Substitutions in a nanobody directed at a bacterial helix-turn-helix protein

The target was an 85-residue sequence from a bacterial protein containing a helix-turn-helix domain. Its binding site was mostly helical, with hydrophobic and aromatic side chains bordered by acidic ones. All structures and binding outcomes described here were computational predictions, and none was measured experimentally.

Target sequence: MHEIMNAKGGQDTSRALLSGWISRADLAQELEVTEGTLRRWTLERWGPPCIRAGRKIYYRRSAVIEWLEDQEAADLRRARRGARR

Starting nanobody: DVQLQASGGGSVQAGGSLRLSCVASQNILNRYIPGWYRQVPGSQRERVALILGSIILYAGSVEGRFTISRDNAKNSIYLQMNNLKPEDSAVYYCRAIRRRAYWGQGTQVTVSS

Residues were numbered sequentially along each chain, without an antibody numbering scheme. In the starting model, binder Ile33 (CDR1) and Leu50, Leu52, Ile55 and Leu57 (CDR2) together covered target Leu31, Ile65, Trp67 and Leu68. Arginines in the framework and CDR3 paired with target Glu32, Glu44, Glu72 and Asp75. Each mutant was made in, and compared with, the best design up to that point, termed the baseline.

Our calculations indicated that Asn30 to Ser, in CDR1, was roughly neutral toward complex formation. Both side chains only grazed target Val33, and the disappearance of a hydrogen bond between binder Tyr37 and target Glu72 had no evident cost. Asn30 was retained.

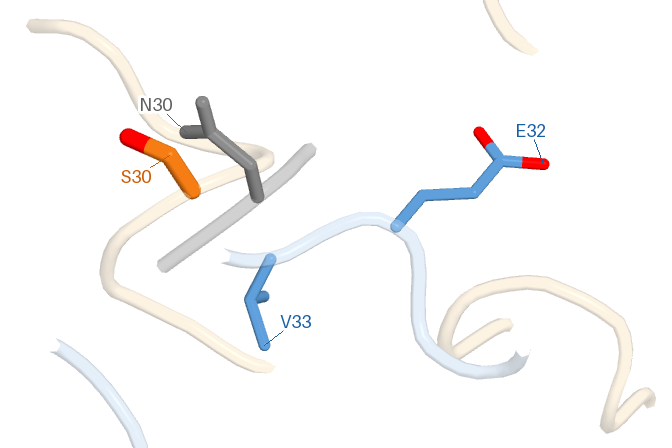
Asn30 to Ser near target Glu32 and Val33, with the old side chain in gray, the new one in orange and target residues in blue. Only one of the repeated predictions is pictured each time, with dashes for its possible hydrogen bonds; some don't hold up in repeat predictions, and the text doesn't count them.

The Arg95 to His mutant, in CDR3, was predicted to keep about the baseline affinity. Arginine had packed against target Asp75 and Leu76 and formed a salt bridge with the former, whereas the shorter, largely neutral histidine made no persistent contact. The salt bridge thus appeared dispensable, although Arg95 stayed.

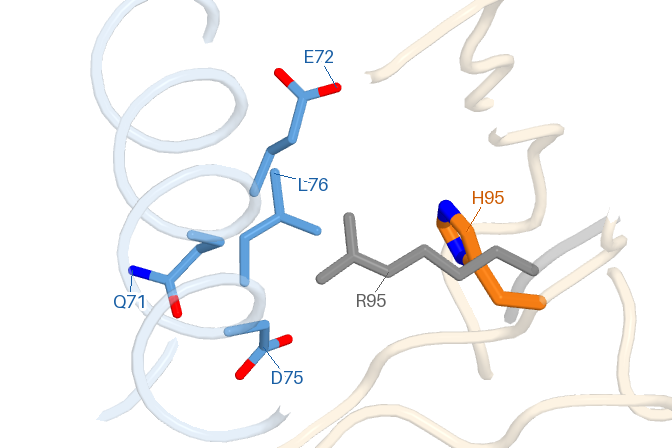
Arg95 to His with target Gln71, Glu72, Asp75 and Leu76.

Engineered together, Ile33 to Pro, Ser54 to Asn and Leu57 to Tyr loosened modelled binding and were discarded. Ile33 had rested on target Trp67 and Leu68, Leu57 on Ile65 and Leu68, and Ser54 had hydrogen-bonded to the Glu30 backbone. The mutant could not be placed reliably. Proline may have distorted CDR1, or tyrosine crowded the hydrophobic surface, but the effects were inseparable.

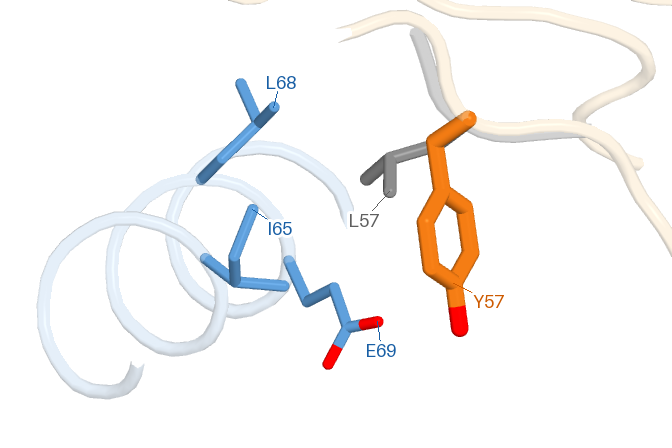
Leu57 to Tyr near target Ile65, Leu68 and Glu69, with the mutant superimposed on the earlier design's pose.

According to the model, Ile55 to Val, in CDR2, left binding essentially unaffected. Isoleucine had packed against target Leu31 and Ile65. Valine offered similar chemistry with one carbon fewer, but its contacts were unknown because the mutant's pose was uncertain. Ile55 was kept.

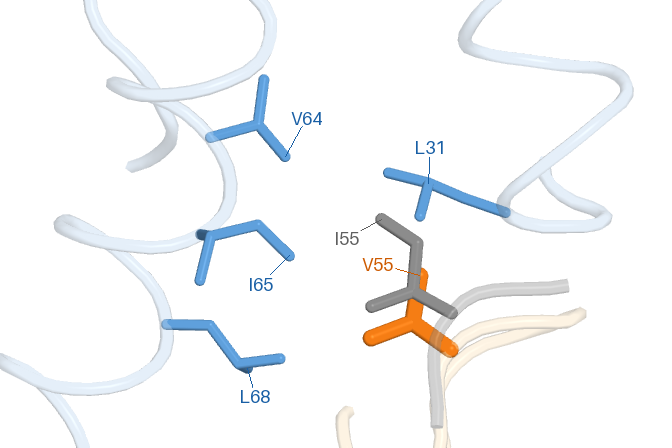
Ile55 to Val with target Leu31, Val64, Ile65 and Leu68.

For Leu52 to Phe, in CDR2, predicted binding was stronger than that of the baseline. Leucine had packed only against target Leu31, while phenylalanine also reached Trp41, Pro48, Trp67 and Leu68. The larger ring probably filled a hydrophobic pocket that leucine had left partly empty. Binder Ile33 also gained contact with target Gln71, while binder Trp103 left target Leu76. This mutant became the baseline.

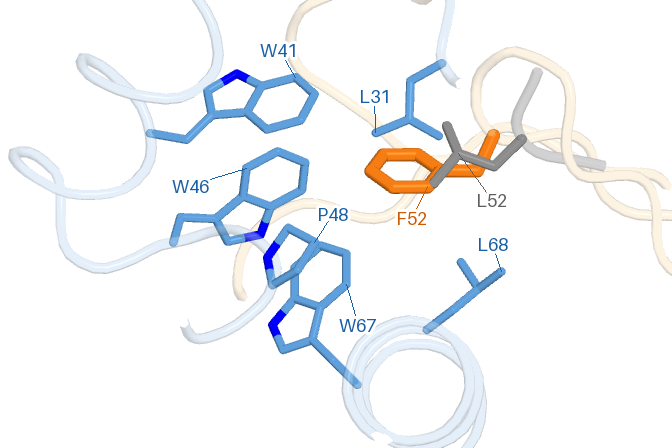
Leu52 to Phe among target Leu31, Trp41, Trp46, Pro48, Trp67 and Leu68.

The calculations indicated that Arg99 to Leu, in CDR3, disfavored complex formation. Leucine preserved packing on target Trp46 but lacked arginine's hydrogen bond to the Glu44 backbone, and binder Ile33 lost contact with target Gln71. These losses may have mattered in this background, and the mutant was set aside.

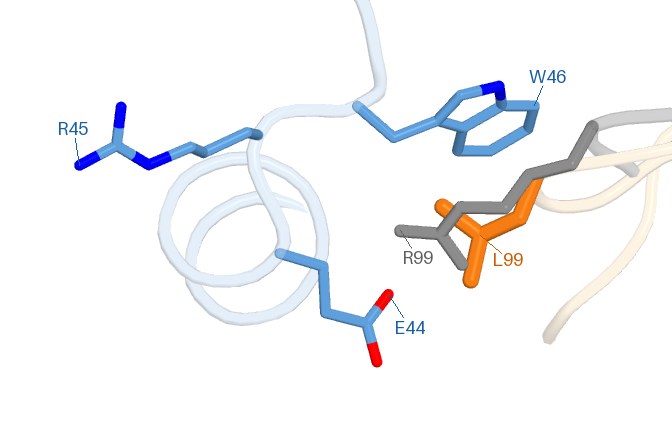
Arg99 to Leu beside target Glu44, Arg45 and Trp46.

The double mutant Phe52 to Met and Ala101 to Ser was expected to retain similar affinity. Methionine still met target Leu31, Trp41 and Trp67, but not Pro48 or Leu68. In CDR3, serine replaced alanine's packing on target Asp75 with a hydrogen bond. Either both substitutions were tolerated or their effects cancelled, and neither was adopted.

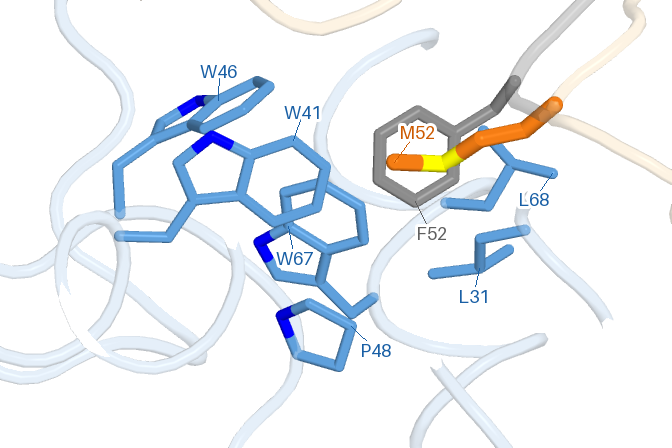
Phe52 to Met among target Leu31, Trp41, Trp46, Pro48, Trp67 and Leu68.

Introduced together, Leu50 to Ile, Phe52 to Met and Arg98 to Thr greatly loosened predicted binding and were rejected. No reliable pose emerged. Leu50 had packed against target Leu68 and Glu72, and Arg98 had lain on Trp46 while pairing with Glu44. Because Met52 had been tolerated alongside Ser101, branching at position 50 or loss of the charge at 98 seemed likelier causes, though neither was isolated.

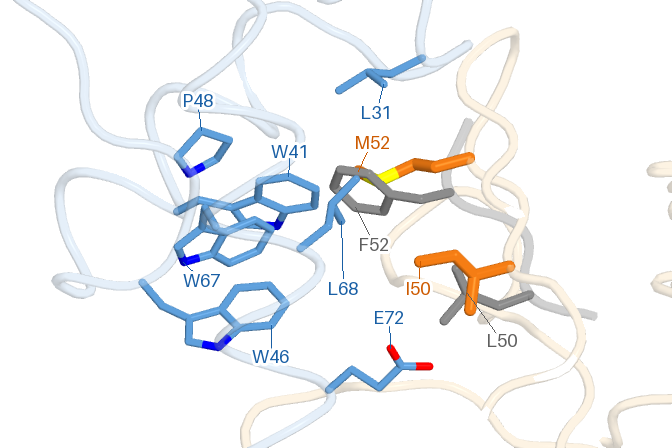
Phe52 to Met and Leu50 to Ile with target Leu31, Trp41, Trp67, Leu68 and Glu72.

In the model, Ile97 to Leu, in CDR3, left binding about the same. The side chain stayed on target Gln71 and exchanged Glu72 for Asp75. Binder Trp103 regained target Leu76, while binder Ile33 lost packing and Arg99 its hydrogen bond to the target, suggesting an even trade. The baseline was unchanged.

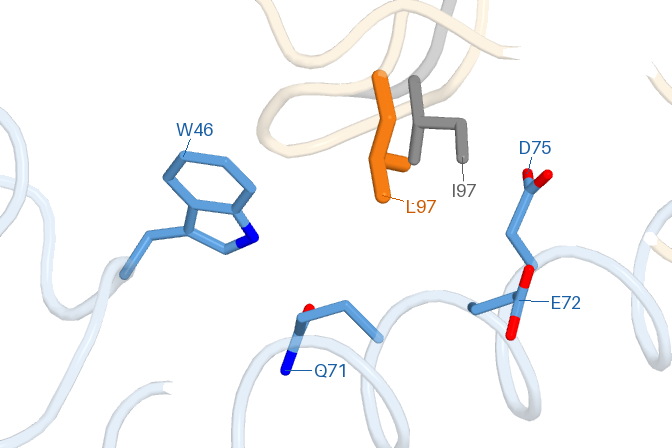
Ile97 to Leu near target Trp46, Gln71, Glu72 and Asp75.

With Asn30 to Ala, Leu50 to Met and Ile97 to Asn, computed binding was weaker than that of the baseline. A backbone hydrogen bond between position 30 and target Trp41 disappeared, Met50 kept target Leu68 but not Glu72, and polar Asn97 merely brushed target Trp46 and Gln71. Binder Tyr37 also lost its hydrogen bond to target Glu72. Several small losses may have accumulated, and none of the substitutions was kept.

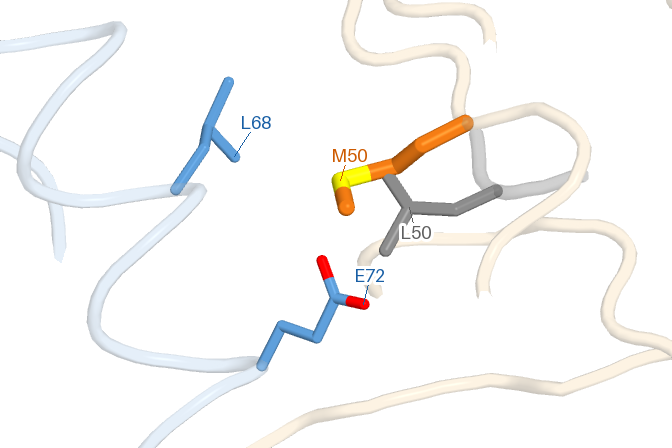
Leu50 to Met beside target Leu68 and Glu72.

Our calculations indicated that Ser54 to Lys, Ile97 to Leu and Arg100 to Thr together favored complex formation. Lys54 preserved the main-chain hydrogen bond to target Glu30 and packed against Glu30 and Glu32, an acidic edge suited to a long, positive side chain. Leu97 lay on target Gln71 and Asp75, Thr100 remained peripheral like the arginine before it, and binder Arg98 gained a backbone hydrogen bond to target Trp46. Since Leu97 alone had been neutral, the gain probably involved the other substitutions. All three entered the baseline.

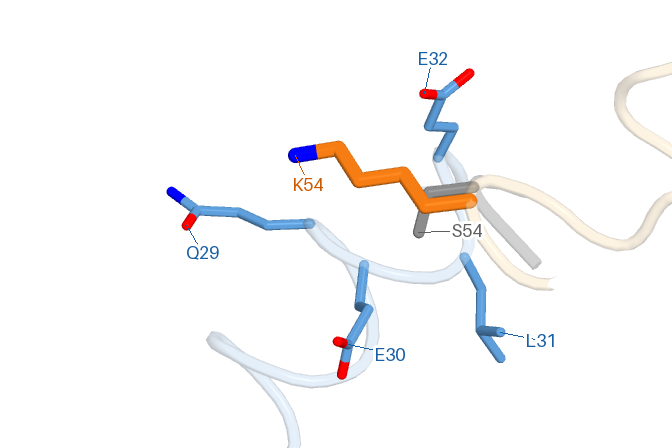
Ser54 to Lys beside target Gln29, Glu30, Leu31 and Glu32.

The double mutant Phe52 to Tyr and Arg98 to Gln was predicted to lose much of its affinity and was discarded. Its placement was too uncertain to assign contacts. Tyrosine may have forced a hydroxyl into the pocket of target Leu31, Trp41, Trp67 and Leu68, and glutamine could not form a salt bridge with target Glu44. This second large loss involving Arg98 suggested that it mattered, but position 52 had also changed both times.

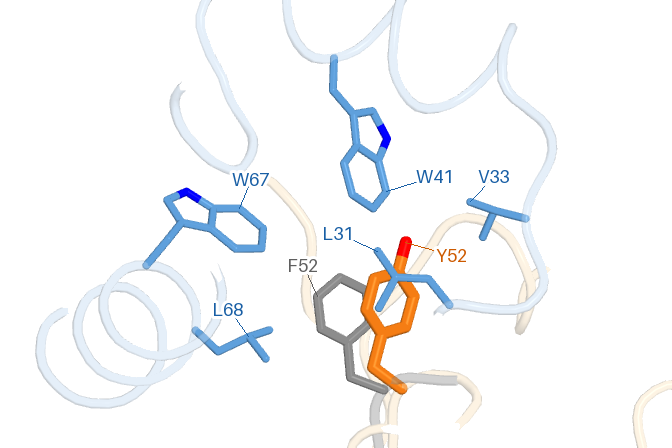
Phe52 to Tyr among target Leu31, Val33, Trp41, Trp67 and Leu68.

Engineered into the baseline, Arg99 to Leu and Ala101 to Gly tightened modelled binding and were carried forward. Arg99 had contacted target Glu44, Trp46 and Arg78, and Ala101 had skimmed Asp75, yet neither replacement held a lasting contact. Binder Leu97 gained packing on target Glu72, but the contacts did not readily explain the improvement. Leu99 had been unfavorable earlier, so glycine's flexibility or the changed background may have altered how CDR3 settled.

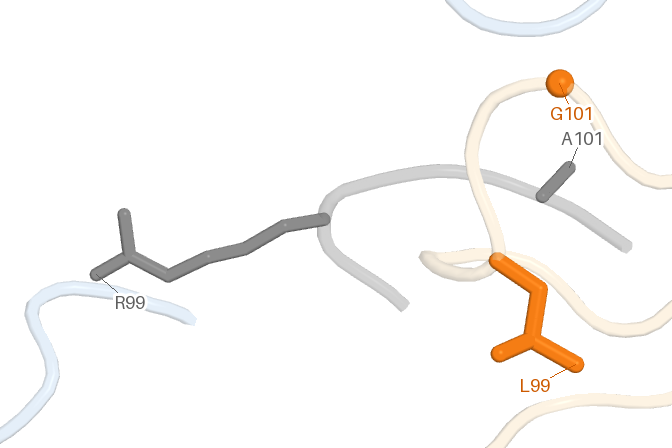
Arg99 to Leu and Ala101 to Gly, with the previous binder superimposed on the new pose and no target residue near enough to be drawn.

According to the model, Leu57 to Ala, in CDR2, decreased binding. Leucine had packed against target Leu68, which alanine no longer reached, so the loss probably reflected reduced hydrophobic burial. In this mutant, binder Arg31 also lay close to the like-charged target Arg40. Leu57 was retained.

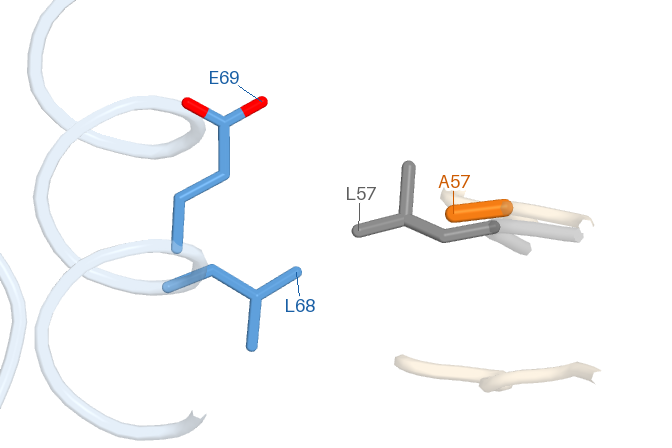
Leu57 to Ala near target Leu68 and Glu69.

For Gly53 to Ser, Lys54 to Arg and Thr100 to Val, predicted binding was far weaker than that of the baseline. Ser53 hydrogen-bonded to the backbone of target Leu31, Arg54 formed a salt bridge with target Glu32, and Val100 stayed clear of the target. However, position 54 lost its main-chain bond to target Glu30, Phe52 left target Leu31, and Arg98 lost its salt bridge with target Glu44. The new CDR2 contacts may have come at the price of displacing the binder, and the mutant was dropped.

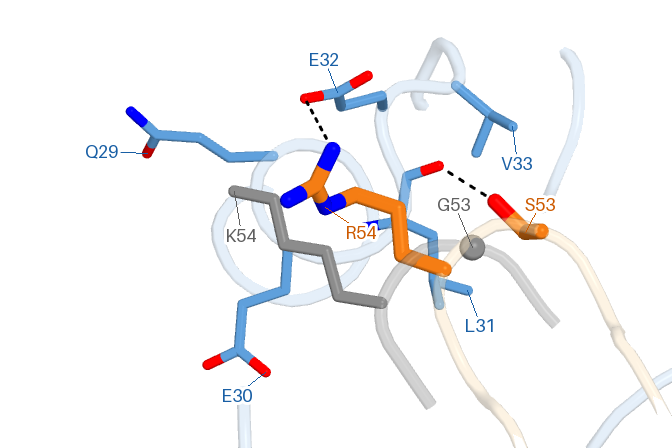
Lys54 to Arg and Gly53 to Ser along target Gln29 to Val33.

The calculations indicated that Arg31 to Ile, in CDR1, favored complex formation. Arginine had only brushed target Trp41, and isoleucine lay loosely beside Arg40, Trp41 and Trp46. With so little new packing, removal of a positive charge near target Arg40 was a plausible explanation. This mutant became the baseline.

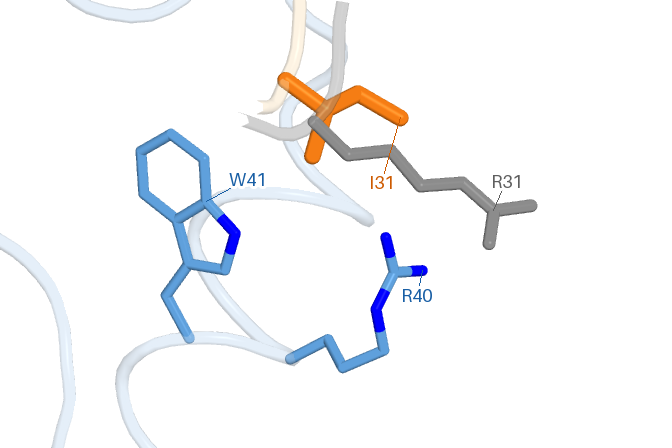
Arg31 to Ile near target Arg40 and Trp41.

The Tyr102 to Asp mutant, in CDR3, was expected to keep about the same affinity. Neither residue engaged the target consistently, which probably explained why so large a chemical change mattered little. Tyr102 was retained.

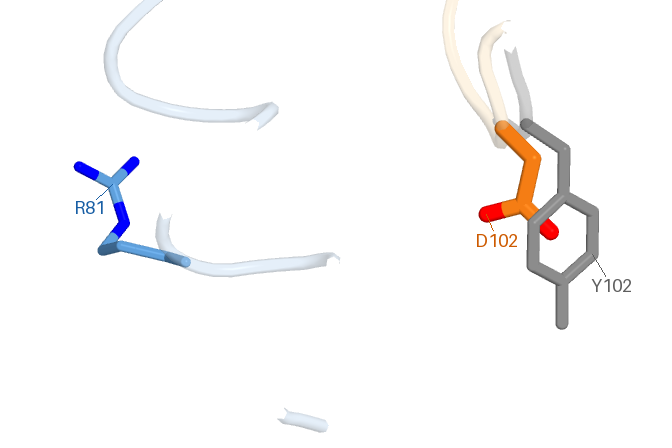
Tyr102 to Asp near target Arg81.

The best design overall was therefore the baseline carrying Ile31, Phe52, Lys54, Leu97, Leu99, Thr100 and Gly101. Its predicted binding was far better than that of the starting nanobody, although the modelled interface was only moderately certain.

Final nanobody: DVQLQASGGGSVQAGGSLRLSCVASQNILNIYIPGWYRQVPGSQRERVALIFGKIILYAGSVEGRFTISRDNAKNSIYLQMNNLKPEDSAVYYCRALRLTGYWGQGTQVTVSS

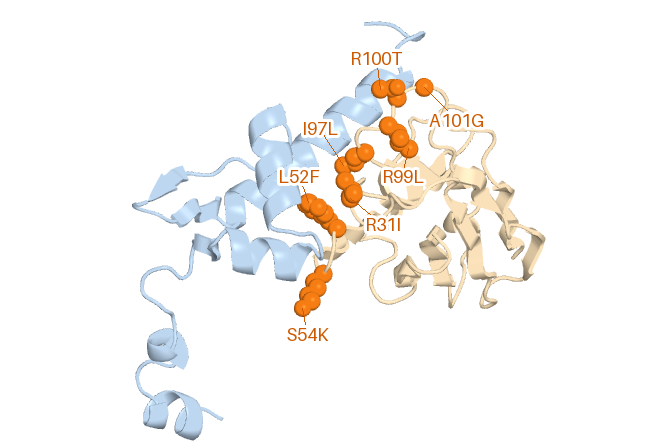
The final complex, with the target in pale blue, the binder in pale orange and side chains differing from the start as orange spheres.

The predictions favored a binder that covered the hydrophobic surface of target Leu31, Trp41, Ile65, Trp67 and Leu68. Single substitutions supported a large nonpolar side chain, Phe, at position 52 and Leu over Ala at 57, while Ile33, Leu50 and Ile55 completed the patch. Around it, binder Lys54 held the backbone of target Glu30, Leu97 lay on target Gln71, Glu72 and Asp75, and Trp103 on target Leu76. Binder Arg47, Arg70, Arg95 and Arg98 met the acidic rim, although Arg95 appeared replaceable.

Positive charge was not favored everywhere, since Ile was preferred to Arg at position 31, near target Arg40. Combined mutants cautioned, less conclusively, against removing Arg98, placing a hydroxyl at 52 or enlarging Gly53. Above all, the predictions favored preserving the hydrophobic core and the pairing with target Glu44 over adding polar contacts at their expense.